# Designing a minibinder against a plant leucine-rich repeat protein

The target was a leucine-rich repeat-containing N-terminal plant-type domain-containing protein from Pentapetalae.

Target sequence, possibly one domain of the protein: MTEDTNSFCLPKPGDCSPRVTTLLSISRSFGYPVKLAQNWKGNDPCTDWLGITCSNGNISVVNFAKMDLNGTISPDFSSLKSLQRLILANNNLIGTIPQELITLPALTELDVSNNKLYGKVPSFRDNVVINTNGNLDIGKDNSELTPEEEILKGHLVQQIWLHQILLLLAEKLLVE

Starting minibinder: GVFVIPVPKELKNEFVRKAYELAKKRGSKEVRMAYDPEVETLLFVVFEDDAEEFRKALEKILKKLQ

Predicted structure:
């Protein structure tokens, strides 16, 4: 057992760096995929983190293609201000493409092909290459999700809330 | 395994220290932690078969700090 060398953002008491905190929030929207969690070590995502490529010390490419991801695309990707390419192709993502992504000043490529996304595609700048192919309900509102897709979305959110509620209730019972 | 424990911000540093002490006492091979301040939640990544026992012991430690 190594002490702080295996903690991915706690070399001593304190918060993760803002970029790591953003990536944690993004990972939360995917249900904390084990594949990412097992690889991501330290407090600098530019040191060989799975799916992360940096340019001049800034995150420039996020590529999570073909990782069997579930859940939704987090609007917190918009906090990665150096992001040039966002590749989420060939997963099981549901929900919409967040409007917040249009604020990414360096974005030139968004590939969300072959997922289960729906809803309006935000109005990106003309120089952004967008691939939404393979999302059957793109351009439609969320009332057109299949019952299975609605159940999956609700299940993920409910599972997270149930675990948090159960932890809080267990704490109250032990105090009594 | 991967699990989460809600930890108030004011307790985070002391809880993390105790979590490392527990991991050392148990002889755990690899335990990683990341704190998500937006939801005040500590994410644990553990590679041991006894993750459930580790989680339960951690929850008891947190109770004592509160």
């Amino acid at each position: 057992m190594t002490e702080d060398t295996n903690s991915f953002c706690l070399p001593k008491p304190g918060d993760c760096s803002p970029r790591v905190t953003t990536l944690l929030s993004i990972s939360r929207s995917f249900g904390y995929p084990v594949k990412l969690a097992q690889n991501w070590k330290g407090n600098d995502p530019c040191t060989d983190w799975l799916g992360i490529t940096c340019s001049n010390g800034n995150i420039s490419v996020v590529n999570f293609a073909k990782m069997d991801l579930n859940g939704t695309i987090s609007p917190d990707f918009s906090s990665l201000k150096s992001l040039q390419r966002l590749i989420l192709a060939n997963n099981n993502l549901i929900g919409t493409i967040p409007q917040e992504l249009i604020t990414l000043p360096a974005l030139t490529e968004l590939d969300v092909s072959n997922n289960k996304l729906y809803g309006k595609v935000p109005s990106f700048r003309d120089n952004v290459v967008i691939n939404t192919n393979g999302n059957l309900d793109i351009g439609k509102d969320n009332s057109e999700l299949t019952p299975e897709e609605e159940i999956l979305k609700g299940h993920l959110v409910q599972q997270i809330w149930l675990h948090q509620i159960l932890l809080l209730l267990a704490e109250k019972l032990l105090v009594e | 395994g991967v699990f989460v424990i809600p930890v108030p911000k004011e307790l985070k540093n002391e809880f993390v220290r105790k979590a490392y002490e527990l991991a050392k006492k148990r002889g755990s091979k690899e335990v990683r932690m990341a704190y998500d301040p937006e939801v005040e939640t500590l994410l644990f990544v553990v590679f041991e078969d006894d993750a459930e026992e580790f989680r339960k012991a951690l929850e008891k430690i947190l109770k004592k700090l509160q």

All structures and changes in binding described here were predicted by computer, not observed in experiments.

## The binder's strands and their flanking loops

The first variant, V45F in the binder's third strand, was predicted to bind worse than the starting design. Valine had rested against target A37 and Q38, and phenylalanine reached no new partner. Elsewhere, binder D36 gained a hydrogen bond to target Y32, while binder Y20 lost target M1. The larger ring may have disturbed the fit without adding useful packing.

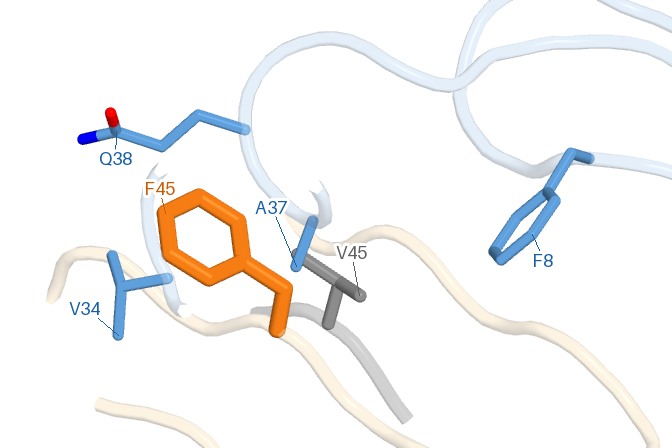
V45F beside target F8, V34, A37 and Q38, with the old side chain in gray, the new one in orange and target residues in blue. Here and below, any dashes link polar atoms that lie close in one sampled model; only those that persist from model to model count as bonds in the text.

D36R, in the second strand, was also predicted to bind worse. Aspartate had formed a salt bridge with target R28. Arginine packed against target L24 and S25 and hydrogen-bonded to Y32, but brought its positive charge close to R28. The binder shifted, losing contacts that included the salt bridge from its K12 to target D15. Trading attraction for repulsion probably cost more than the new contacts returned.

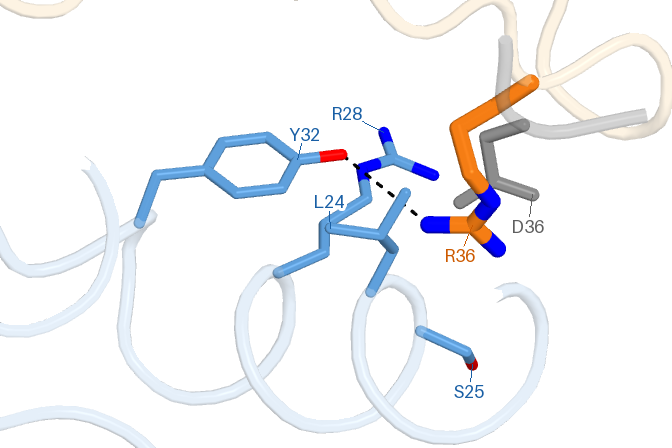
D36R among target L24, S25, R28 and Y32.

With E30R/L43R, the design was predicted to bind far worse, and no reliable binding arrangement emerged. Binder E30, in a loop, had lain against target N6, and L43, in the third strand, against target Y32. A charged arginine could be a poor substitute for leucine beside an aromatic ring, although the effects of the two swaps could not be separated.

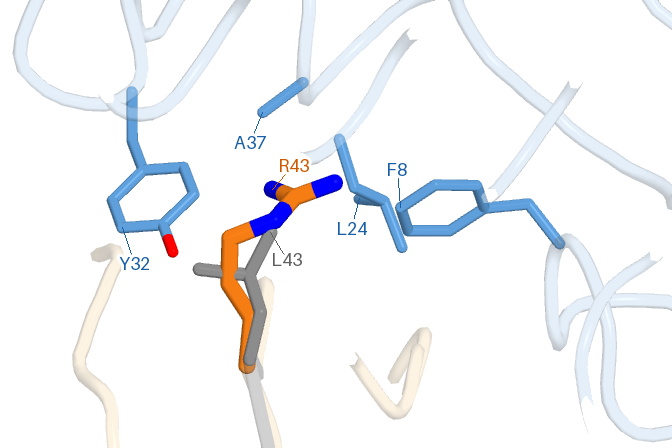
L43R laid onto the earlier design's pose, near target F8, L24, Y32 and A37.

The variant D36E was predicted to bind better and became the running best. Glutamate kept the salt bridge with target R28, packed against target L24 and Y32, and hydrogen-bonded to Y32. As the binder shifted, its V2 moved from target V34 to Y32 and its V45 met target F8, while its Y20 and A34 lost some packing. The extra methylene apparently let one side chain pair with the arginine and lie against the tyrosine at once.

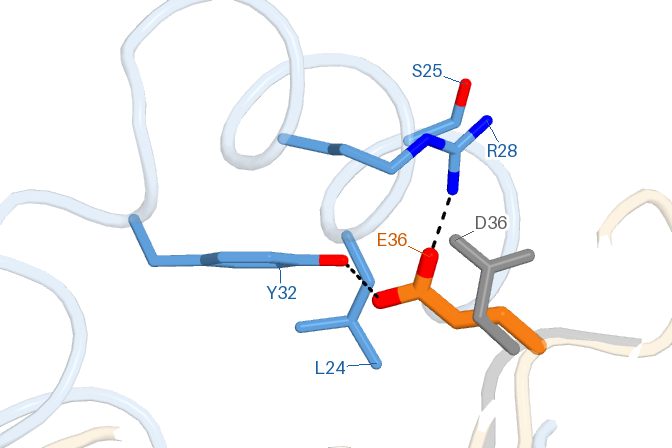
D36E with target L24, S25, R28 and Y32.

Adding E38K, in the loop after the second strand, left predicted binding about the same, and the swap was not kept. Binder E38 had been close to the like charge of target D76. Lysine removed that pairing but found no lasting partner of its own. Neither this relief nor the contacts gained elsewhere seemed to matter much.

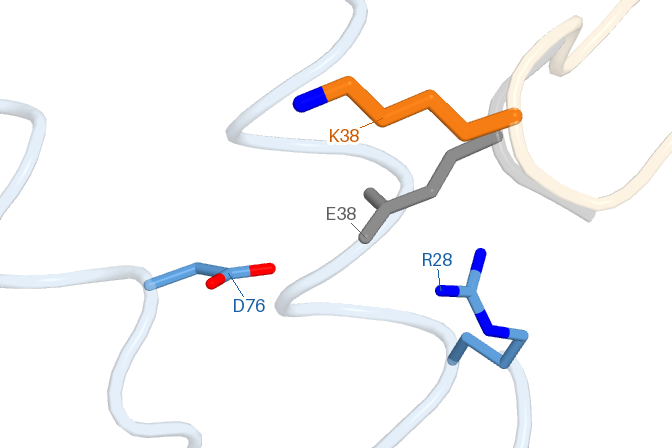
E38K near target R28 and D76.

K29R/V39I, a pair of loop swaps, was predicted to bind worse than the running best. Neither lysine nor arginine at binder position 29 held a steady contact with the target, and isoleucine at 39 lay against target R28 as valine had. The binder shifted, but the contacts offered no clear explanation for the loss.

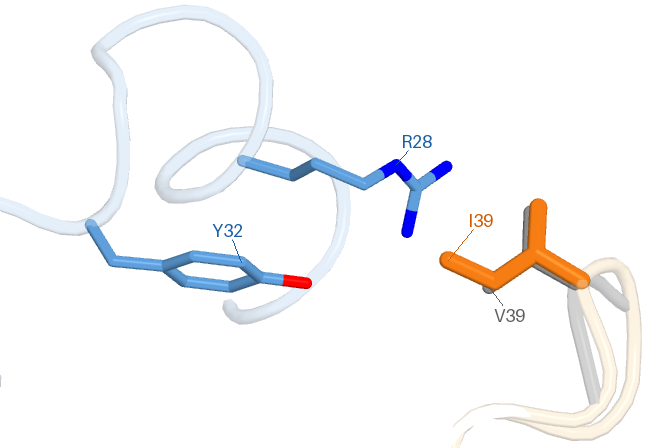
V39I near target R28 and Y32, with the old binder laid onto the new pose.

Predicted binding was far worse for R32K/V39I, which could not be placed on the target with confidence. Binder R32, in the second strand, had packed against target S7, F8 and K41 and hydrogen-bonded to the backbone of A37, Q38 and W40, despite the nearby positive charge of K41. Lysine keeps the charge but lacks arginine's flat guanidinium group, which can donate hydrogen bonds in several directions. Because V39I had already appeared in a variant that stayed in place, R32K was the likelier cause, though it was not tested alone.

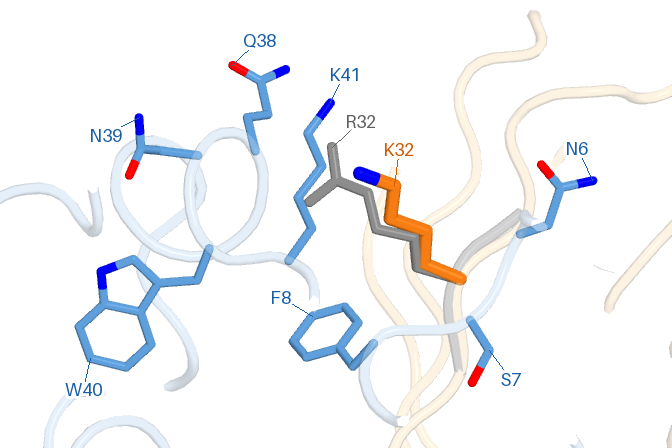
R32K laid onto the earlier design's pose, beside target N6, S7, F8 and Q38 to K41.

## The binder surface facing target Y32

V4L/N13L was likewise predicted to bind far worse, with no dependable model of the complex. Binder V4, in the first strand, had packed against target Y32, whereas N13, in the first helix, had only grazed target P13. Leucine is bulkier than valine and less inclined to form strands, which might have upset the packing at position 4. The helix swap could also have contributed.

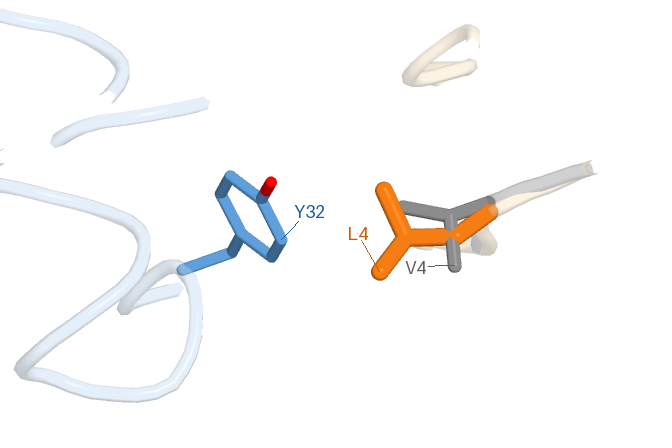
V4L laid onto the earlier design's pose, next to target Y32.

The S28Y/T41Q variant was predicted to bind better, and both swaps joined D36E in the running best. Binder position 28, in a loop, had no steady target contact before or after. In the third strand, T41 had also lacked one, but the longer glutamine formed a hydrogen bond to target Y32. The binder shifted, and its R32 lost the bond to the backbone of target Q38. The new bond to Y32 was a plausible source of the gain, although the tyrosine swap may have acted indirectly.

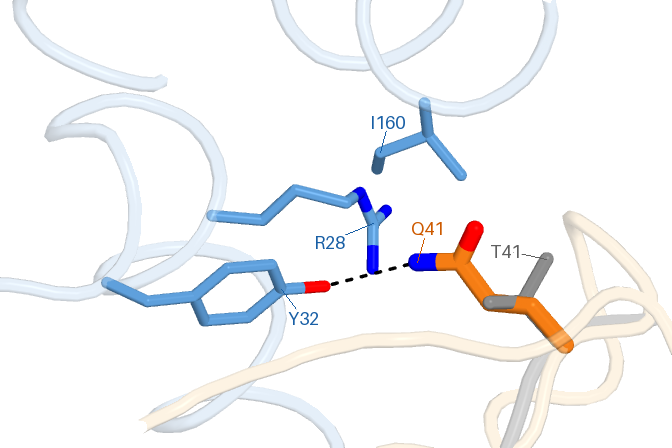
T41Q near target R28, Y32 and I160, with the old binder laid onto the new pose.

E36D/Q41T restored two starting residues and was predicted to bind far worse than the running best. Aspartate kept the salt bridge with target R28 and the hydrogen bond to target Y32, but no longer packed on the ring. Threonine lost glutamine's bond to Y32. In the shifted complex, binder V2 also left Y32, and binder R32 gave up target F8 while regaining Q38. The result suggested that the salt bridge could not make up for a looser hold on Y32.

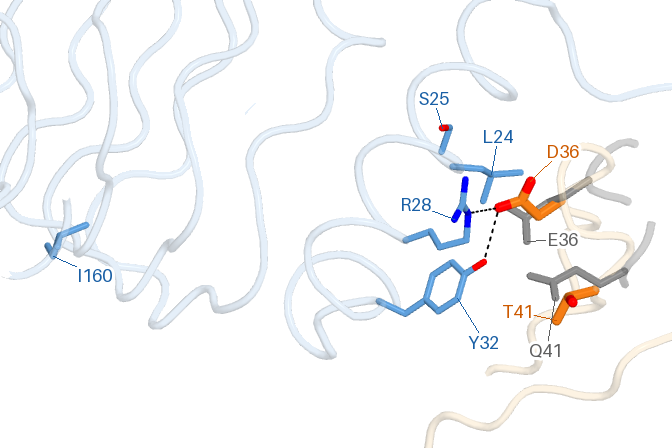
E36D/Q41T with target L24, S25, R28, Y32 and I160.

For E36K/E52R, the prediction was again far worse binding. Lysine at binder position 36 lost glutamate's contacts and placed a like charge beside target R28. Binder Q41 switched its hydrogen bond from target Y32 to R28. Position 52, in the binder's second helix, had no steady target contact with either residue, so the charge reversal at 36 was the more likely cause.

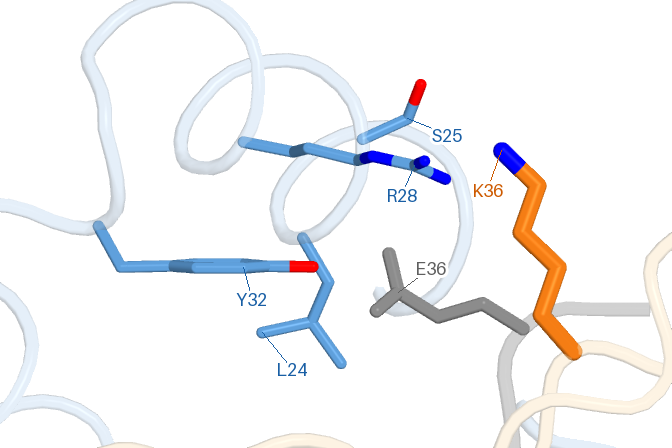
E36K beside target L24, S25, R28 and Y32.

E36W/R55K, too, was predicted to bind far worse. Tryptophan spread across target L24, S25, R28 and Y32 but made neither the salt bridge nor the hydrogen bond. The binder moved, its A34 leaving target F8 and its Q41 losing the bond to Y32. Position 55, in the second helix, remained without a steady partner. Broad packing at 36 seemed unable to replace well-placed polar interactions.

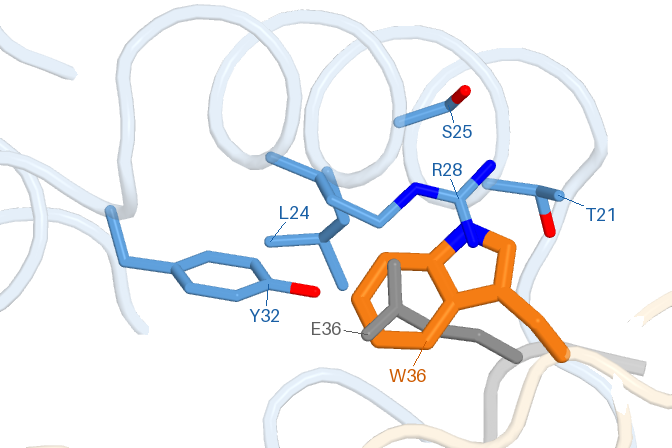
E36W against target T21, L24, S25, R28 and Y32.

V2I/K60S was predicted to bind about as well as the running best and was not carried forward. In the binder's first strand, isoleucine kept valine's contact with target Y32 and also reached target V34 and A37. Position 60, in the second helix, held no steady contact in either form. Touching more target residues thus brought no evident benefit.

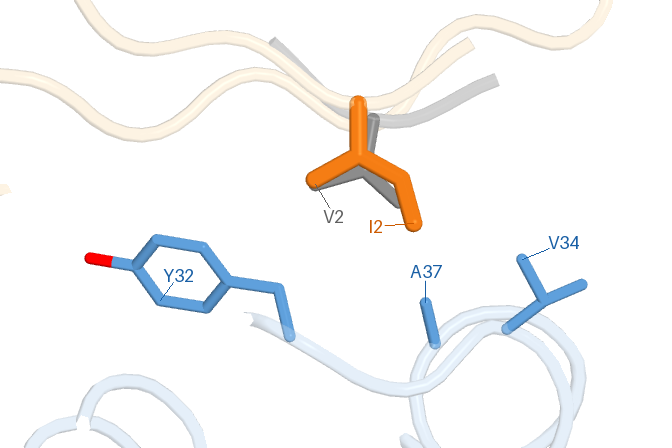
V2I near target Y32, V34 and A37.

## The target loop around L10

With V16A/L42I, the design was predicted to bind far better, and this variant became the running best. V16, in the binder's first helix, had by then been resting on target P13, whereas alanine packed against L10 and P11. In the third strand, isoleucine at 42 reached target L10, where leucine had made no steady contact. Binder Y20 also met target P11, and binder M33 formed backbone-to-backbone hydrogen bonds with target C9 and L10.

The smaller alanine may have made room for the target loop to settle against the second strand, with isoleucine supporting L10. Such backbone pairing satisfies polar groups that would otherwise be costly to bury. Neither swap was tested alone, so the gain belonged to the pair.

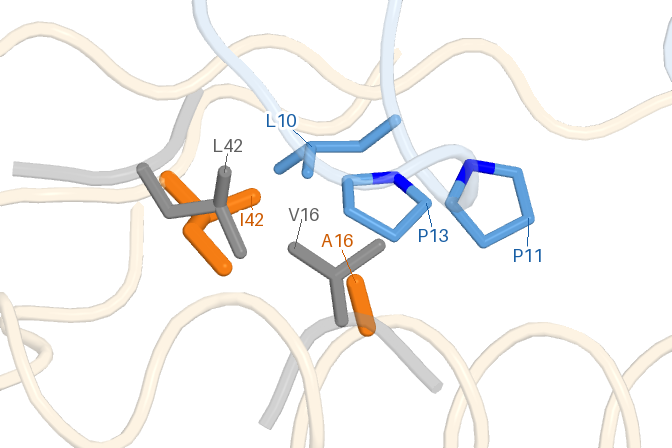
V16A/L42I beside target L10, P11 and P13.

## The site beside target R28

V4P/E36D was predicted to bind far worse than this running best. Proline at binder position 4 still touched target Y32, but it lacks the backbone NH normally used in strand pairing. Aspartate at 36 kept only the salt bridge with target R28. Binder Q41 lost its bond to Y32 and binder A16 lost target P11, while binder E30 gained a salt bridge with target K41. Both the shorter acid and a distorted first strand could have contributed.

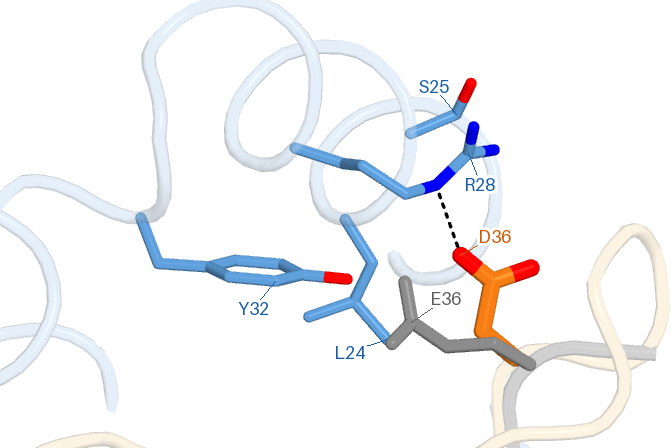
E36D with target L24, S25, R28 and Y32.

The Y28E/E36S variant was also predicted to bind far worse. Binder Y28 had only brushed target M1, and glutamate there found no steady partner. Short, uncharged serine at 36 scarcely reached target R28 and Y32. Binder Q41 again lost its bond to Y32, and binder M33 lost a backbone hydrogen bond to target S7. Removing the acid was the more direct explanation, though the swaps were not separated.

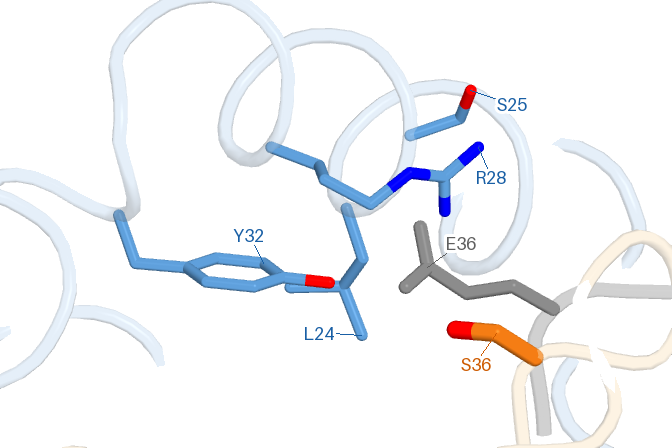
E36S near target L24, S25, R28 and Y32.

## What the target wants from a binder

The best design overall carried V16A/S28Y/D36E/T41Q/L42I. It was predicted to bind far better than the start, with a confidently modelled interface.

Final minibinder: GVFVIPVPKELKNEFARKAYELAKKRGYKEVRMAYEPEVEQILFVVFEDDAEEFRKALEKILKKLQ

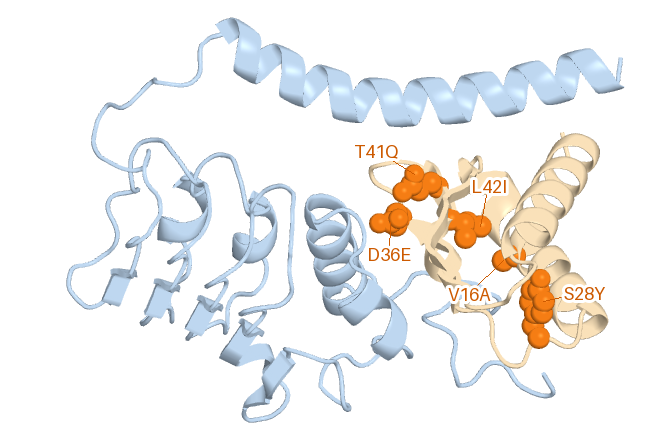
The whole final complex, with the target in pale blue, the binder in pale orange and side chains that differ from the start as orange spheres.

The predictions favored glutamate at binder position 36, an acid long enough to pair with target R28 while packing against and hydrogen-bonding to target Y32. Around that tyrosine, they favored glutamine at binder position 41 and aliphatic side chains at 2, 4 and 43. At the target's C9 to P11 segment, the preferred combination was a small alanine at 16 and isoleucine at 42, with the backbone of binder M33 free to pair. Arginine at binder position 32 appeared worth keeping for its bonds to the target backbone at A37 and W40.

The predictions disfavored a positive charge at binder position 36 and phenylalanine at 45. On the less direct evidence of paired swaps, they also argued against serine or tryptophan at 36, lysine at 32, arginine at 43, and leucine or proline at 4. Extra contacts alone did not ensure better predicted binding, and the designs that fared best combined close packing with well-placed hydrogen bonds and matching charge.